Side-chain changes in a minibinder designed against archaemetzincin

The target is archaemetzincin from Candidatus Aenigmatarchaeota archaeon.

Target sequence: MKIELDLIPLNEVDNKIIDALKDELKEKNFIVRIFAKMNLPKTALNFYRKQYNAEIIIDVLRTMEGYIIGLTEKDLYVRGSNFVFSVAEYDCPCVISIFRLNPIFYKESQDFNLLINRLVKEVLYCIGKIKGLKDCTNPKCIMYRAKSVRDIDFKEKNFCNDCKINNILEGIEL

Starting binder sequence: MKHKIYLDEELKKQGLAILVLRGTTEEIEKILSLMDKVGIKPKIISSGEPELSAVIPLEQAEQVYEIFRQ

Modelled complex:
Amino acid sequence: MKIELDLIPLNEVDNKIIDALKDELKEKNFIVRIFAKMNLPKTALNFYRKQYNAEIIIDVLRTMEGYIIGLTEKDLYVRGSNFVFSVAEYDCPCVISIFRLNPIFYKESQDFNLLINRLVKEVLYCIGKIKGLKDCTNPKCIMYRAKSVRDIDFKEKNFCNDCKINNILEGIEL
Amino acid sequence: MKHKIYLDEELKKQGLAILVLRGTTEEIEKILSLMDKVGIKPKIISSGEPELSAVIPLEQAEQVYEIFRQ
Repeated sequence: MKIELDLIPLNEVDNKIIDALKDELKEKNFIVRIFAKMNLPKTALNFYRKQYNAEIIIDVLRTMEGYIIGLTEKDLYVRGSNFVFSVAEYDCPCVISIFRLNPIFYKESQDFNLLINRLVKEVLYCIGKIKGLKDCTNPKCIMYRAKSVRDIDFKEKNFCNDCKINNILEGIEL
Repeated sequence: MKHKIYLDEELKKQGLAILVLRGTTEEIEKILSLMDKVGIKPKIISSGEPELSAVIPLEQAEQVYEIFRQ
């Protein structure tokens, strides 16, 4: 049975990014639904940081049905961090930021394919967390917790064998 | 009570989206009443506990999301 994913743009997200992500996830055997854009909650904005608090965003998303993947081009943080690429926990909505995945953030040339590759890897990581997978110590595994885009770039777009075996033993179909 | 507003390719071309409400009859009727008060008149596709489906103008999606933030 295919896993249905509910992708909700939070503020404006370039449709080319949404379409490319949807295509990549469909190739990985997910059903992807695109939801109507939602504005980020004003209460999540930290004006001085120029970042949105992801914890507040997730609280808003909890009223929605399904495996919710909130996607934004705005920068995110959680209390105690300088930034996060994403926040995902077991059986909760997740939120993912494109902001620091984009090569332009690092003063590099525009590179759409690199951006999409990074985004797909972060989405797959979040799906794993939502389904109950734990962080992995194998830096090539999707479930490795990335601290920089260098970590993300080193990952492959797949779970390592140990994580695949654990999924089967725990009845997690990924 | 849960909700979602998703995009159908054909309805999106017409400026429309699909609203799904999941809850008890009382919860759904309360949400429909709140929507009516703010001028949102969904076209019901199907209704029944635990789910109601309807069509809304896509431009009203944010107003519907705001109902659930209260």

All structures and effects on binding described here are computed predictions, plausible but not measured.

Trial 1 makes E62L, Y65W and R69L in the starting binder's third helix. E62 and R69 hydrogen-bond to the backbone of target N39, and Y65 to that of target A36. The variant is predicted to underperform the start by far. No reliable pose emerges, perhaps because all three hydrogen-bonding groups are replaced together.

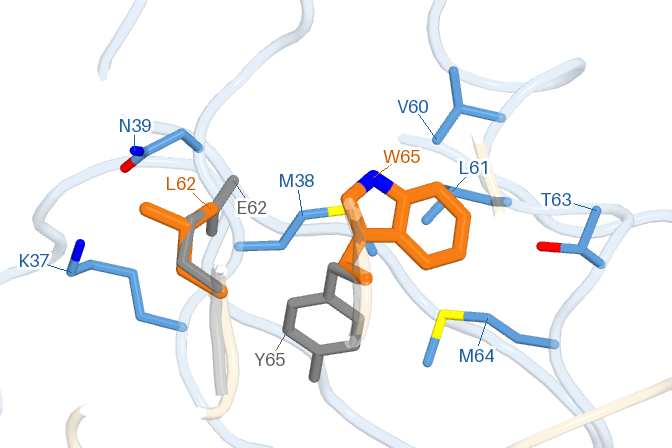
Y65W and E62L overlaid on the earlier pose near target K37, M38 and N39, with old side chains gray, new ones orange and target residues blue. The close-ups each come from a single predicted structure, whose polar contacts are dashed; the discussion ignores those that don't recur across predictions.

Trial 2 makes L7M and E9D. In the binder's first strand, L7 pairs with the backbone of target I34 and packs against I34, F35 and A36; loop residue E9 grazes target K22. The variant's predicted affinity decreases. M7 only brushes its neighbors and D9 makes no lasting contact, suggesting that this end of the strand loosens.

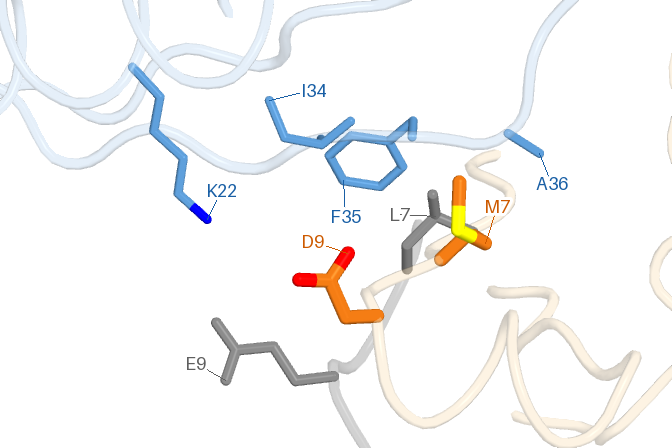
L7M and E9D with target K22, I34, F35 and A36.

Trial 3 makes E62N and R69W. Both old residues bond to the backbone of target N39, and R69 also lies against target M38 and V60. In silico, the pair should raise affinity, and it becomes the working design. N62 bonds to the backbones of target K37 and N39, while W69 covers target M38, P41 and V60. An amide that can both donate and accept hydrogen bonds, together with broader nonpolar packing, probably outweighs the loss of binder L7's pairing with target I34.

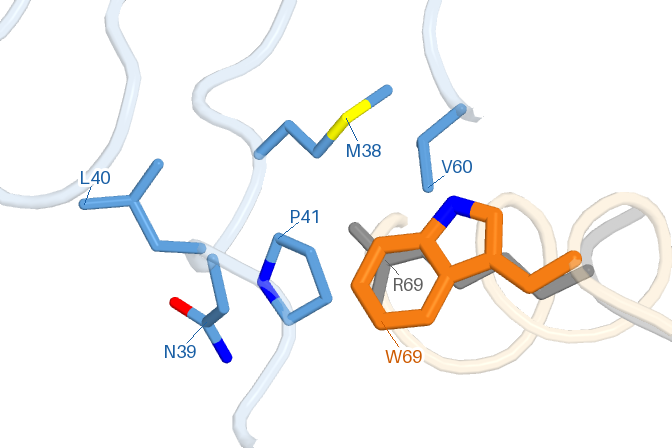
R69W with target M38, P41 and V60.

Trial 4 considers Y6R and N62D. Binder Y6 rests on target F35, and N62 holds the backbones of target K37 and N39. Relative to the working design, predicted affinity is lowered. R6 still meets F35, but D62 bonds only to N39, plausibly because a carboxylate cannot donate as the amide does.

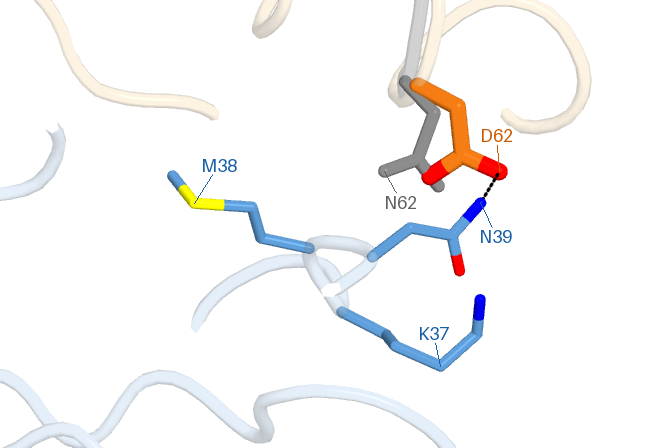
N62D with target K37, M38 and N39.

Trial 5 makes K2Q, H3N and Y65D. Binder K2 and H3 bond to the backbones of target R62 and T63, respectively, and Y65 packs against target A36, M38 and M64. After these changes, modelled affinity is much lower. The binder has no dependable placement; putting a charge against two methionines is a likely contributor.

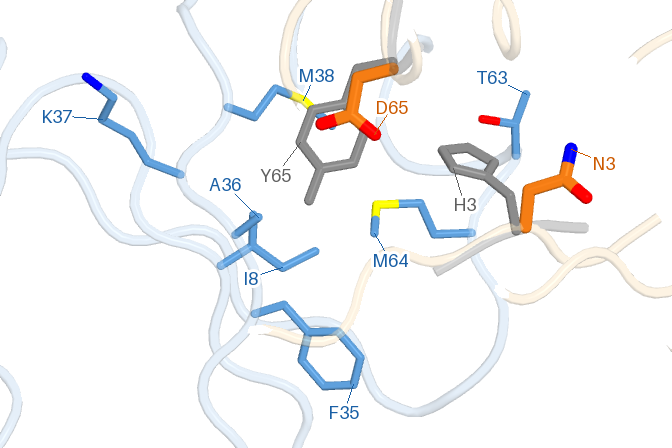
Y65D and H3N overlaid on the earlier pose near target A36, M38, T63 and M64.

Trial 6 makes Y6S, L7F and R22E. Binder Y6 and L7 both touch target F35, and R22, in the second strand, forms a salt bridge with target E65. The predicted effect on binding is strongly negative. S6 and F7 still reach F35, but E22 now faces a like charge, and binder H3 loses its backbone pairing with target T63. Repulsion may be displacing the start of the first strand.

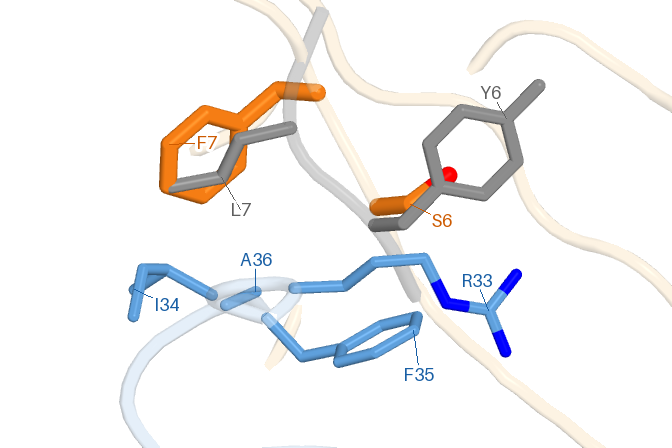
L7F and Y6S with target F35 and A36.

Trial 7 assesses H3F, L7K and N62E. Binder H3 lies against target T63 and M64, L7 against target F35 and A36, and N62 along target K37 to N39. The variant is predicted to fall far short of the working design. It finds no convincing pose. Glutamate at 62 was tolerated in the start, so suspicion falls more on the other changes, such as a lysine in a nonpolar site.

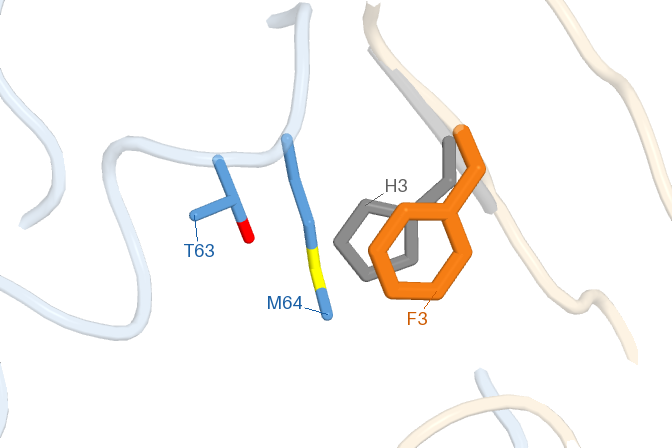
H3F with target T63 and M64.

Trial 8 makes I5F and Y65R. Binder I5 and Y65 both hydrogen-bond to the backbone of target A36 and pack against that residue. The variant's computed affinity decreases sharply. Its position on the target is uncertain, possibly because a bulky ring and a charged chain fit poorly around this small alanine.

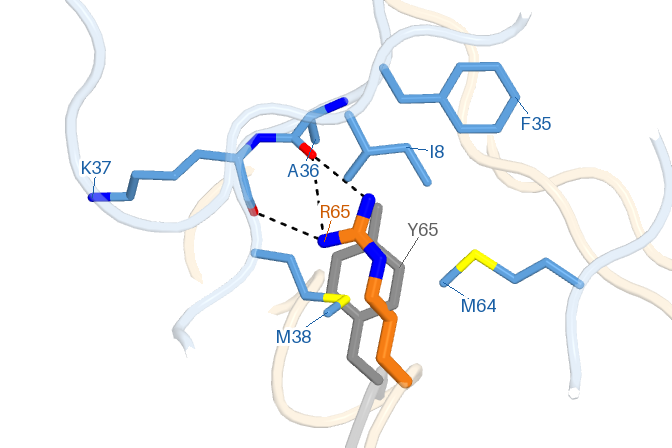
Y65R with target A36, M38 and M64.

Trial 9 makes K2F, K4F and L58A. Binder K2 bonds to the backbone of target R62, K4 forms a salt bridge with target D6, and L58 skims target A36. In silico, these changes should lower affinity. F2 packs along target T63 to E65 and F4 against target F35, while A58 loses touch. The rings apparently do not repay the lost polar bonds.

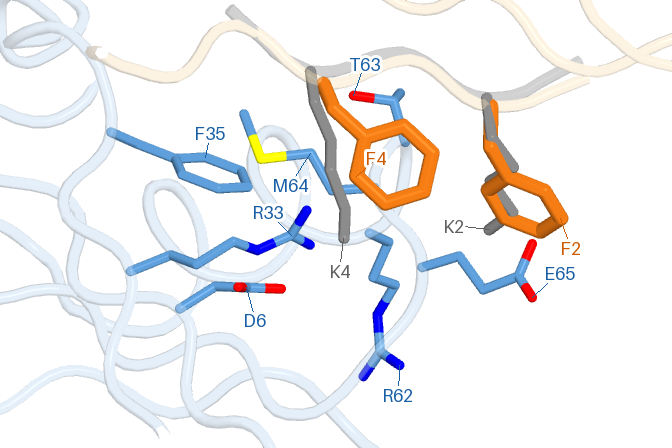
K2F and K4F with target D6, F35, R62 and E65.

Trial 10 considers H3Y, D8E and R22Y. Binder H3 pairs with the backbone of target T63, loop residue D8 has no steady partner, and R22 forms a salt bridge with target E65. Predicted affinity is raised, and all three changes enter the working design. Y3 pairs with the backbones of both T63 and E65, Y22 packs against E65, and E8 remains free. Binder L7 also regains its pairing with target I34, so a better-seated strand may explain the gain, even without the salt bridge.

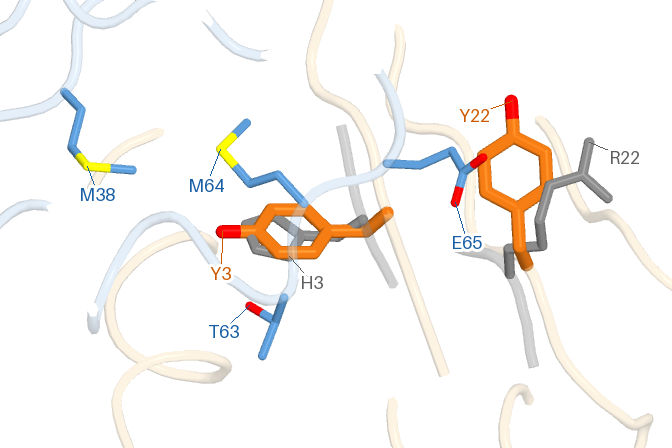
H3Y and R22Y with target T63, M64 and E65.

Trial 11 makes Y6T, L7F and Y22F. Binder Y6 hydrogen-bonds to target R33, L7 packs along target I34 to A36, and Y22 leans on target E65. After these changes, expected affinity is much lower. Both phenylalanines keep the old packing partners, whereas T6 touches only target F35. Losing R33 may matter, but the contacts hardly explain so large a drop.

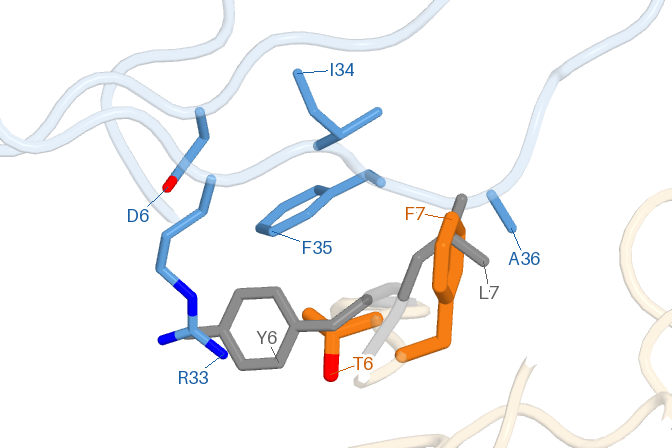
L7F and Y6T with target R33, I34, F35 and A36.

Trial 12 makes Y6F and A61L. Binder Y6 bonds to target R33 and packs on target F35, while A61 in the third helix only grazes target A36. The modelled effect on binding is negative. L61 now packs against A36, but F6 loses R33, and binder L7 and N62 lose backbone bonds to target I34 and K37. Either the missing hydroxyl or the added bulk could be responsible.

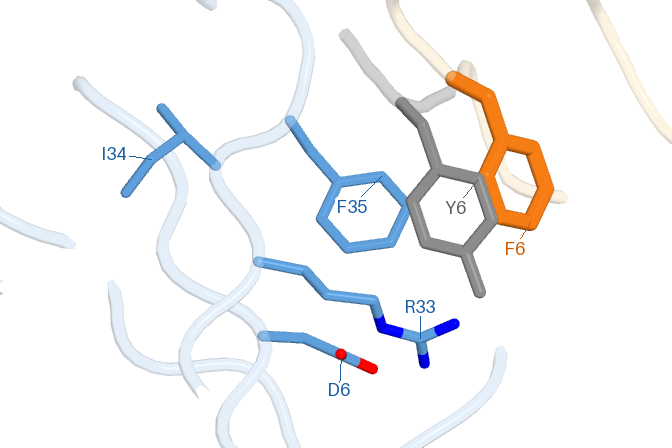
Y6F with target R33 and F35.

Trial 13 assesses Y3S and Y65F. Both binder tyrosines pack against target M64, and Y65 also bonds to the backbone of target A36. The variant is predicted to underperform the working design severely, and no clear pose forms. Serine gives up a ring and phenylalanine a hydroxyl, which could weaken strand and helix contacts at once.

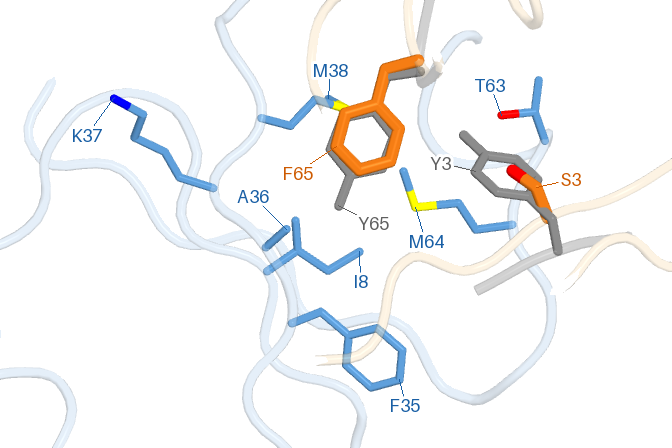
Y65F and Y3S with target A36, M38, T63 and M64.

Trial 14 makes K4Y, L7I and A61E. Binder K4 touches target F35 and E65, L7 pairs with target I34, and A61 sits at the edge of target A36. The variant's predicted affinity decreases greatly. With no trustworthy pose the cause is unclear, though a glutamate beside A36 may be hard to keep hydrated.

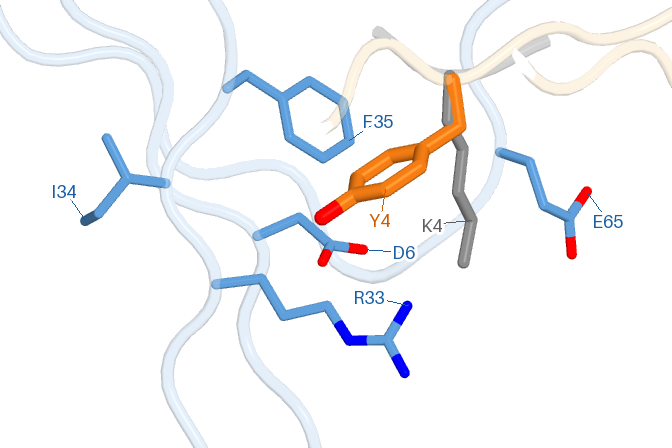
K4Y overlaid on the earlier pose near target D6, R33, F35 and E65.

Trial 15 makes L7A and W69M. Binder L7 packs along target I34 to A36, and W69 covers target M38, P41 and V60. In silico, the pair should raise affinity, and both changes join the working design. A7 keeps the backbone bond to I34 but packs only on A36, and M69 retains M38 and V60. Binder E8 gains a salt bridge with target R33, and binder Y6 a hydrogen bond to target D6. The smaller residue at 7 may let its neighbors settle closer, although neither change is tested alone.

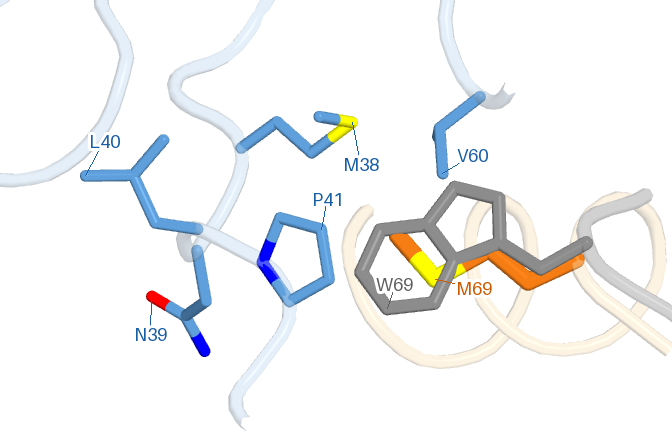
W69M with target M38, P41 and V60.

Trial 16 considers A7L, Y22R and N62A. Binder A7 touches target A36, Y22 rests on target E65, and N62 bonds to the backbones of target K37 and N39. Relative to the working design, predicted affinity is greatly lowered. L7 packs more widely and R22 restores the bridge to E65, but A62 barely reaches N39. Binder Y3 also loses its pairing with target T63, and binder K4 its bridge to target D6. Losing these polar anchors probably costs more than the restored contacts return.

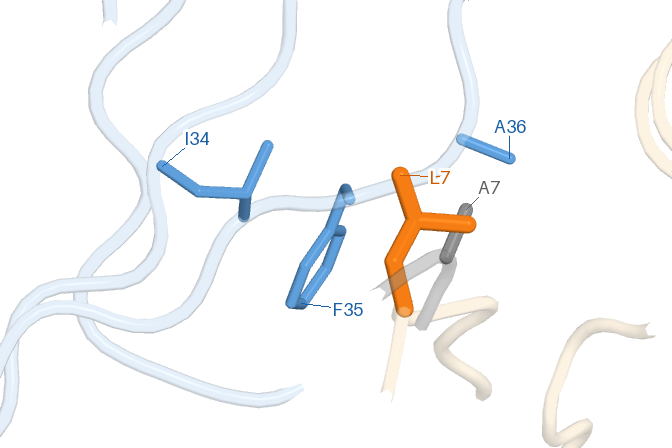
A7L with target I34, F35 and A36.

Trial 17 makes A7V and Y22F. Binder A7 pairs with target I34 and touches target A36, and Y22 packs against target E65. After these changes, computed affinity is much lower. V7 and F22 keep those contacts, yet binder K4 and Y6 both release target D6, and binder E8 no longer packs on target R33. Valine may nudge the strand outward, though the lost hydroxyl at 22 could also contribute.

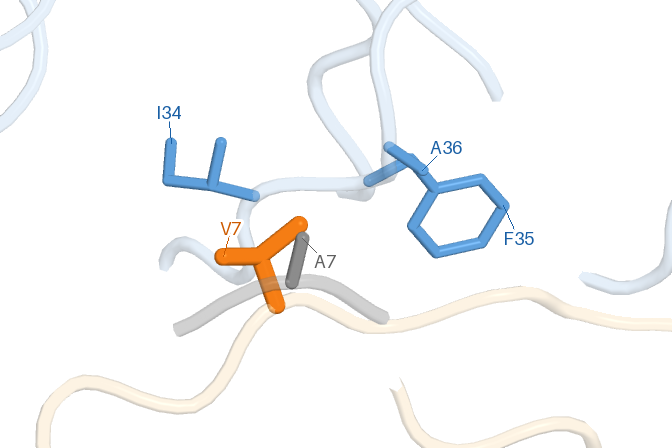
A7V with target I34, F35 and A36.

The best design overall is that of trial 15, which differs from the start by H3Y, L7A, D8E, R22Y, E62N and R69M. It is predicted to bind far better than the start, with a confidently modelled interface.

Final binder sequence: MKYKIYAEEELKKQGLAILVLYGTTEEIEKILSLMDKVGIKPKIISSGEPELSAVIPLEQANQVYEIFMQ

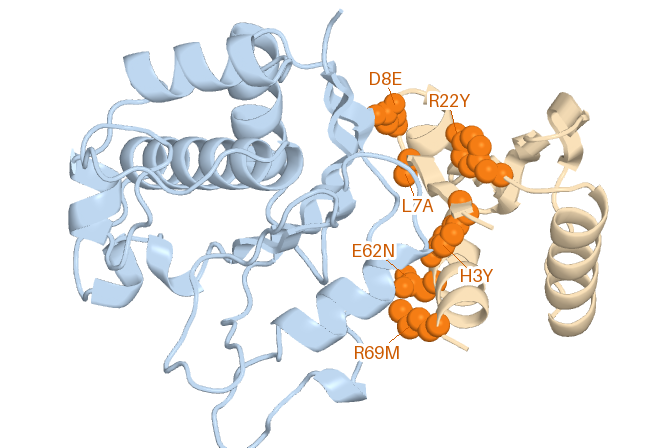
The final complex, with the target pale blue, the binder pale orange and side chains that differ from the start as orange spheres.

The predictions favor a binder strand that pairs with the target's backbone, from position 3 at target T63 and E65, through position 5 at target A36, to position 7 at target I34. The preferred binder side chains are tyrosine at 3, isoleucine at 5 and a small alanine at 7. Binder K4 and Y6 engage target D6 and F35, binder E8 complements target R33, and binder K2 and Y22 pack against target E65.

On the binder's third helix, the predictions favor an amide at 62 for the backbones of target K37 and N39, and a nonpolar side chain at 69 for target M38 and V60. Tyrosine at 65 both packs against target I8, M38 and M64 and bonds to target A36; every variant replacing it lacks a reliable pose. The predictions disfavor replacing the tyrosines at binder positions 6, 22 and 65, even with phenylalanine, enlarging positions 5, 7 or 61, and placing an acid opposite target E65. Because every trial combines changes, these preferences describe combinations more securely than single residues.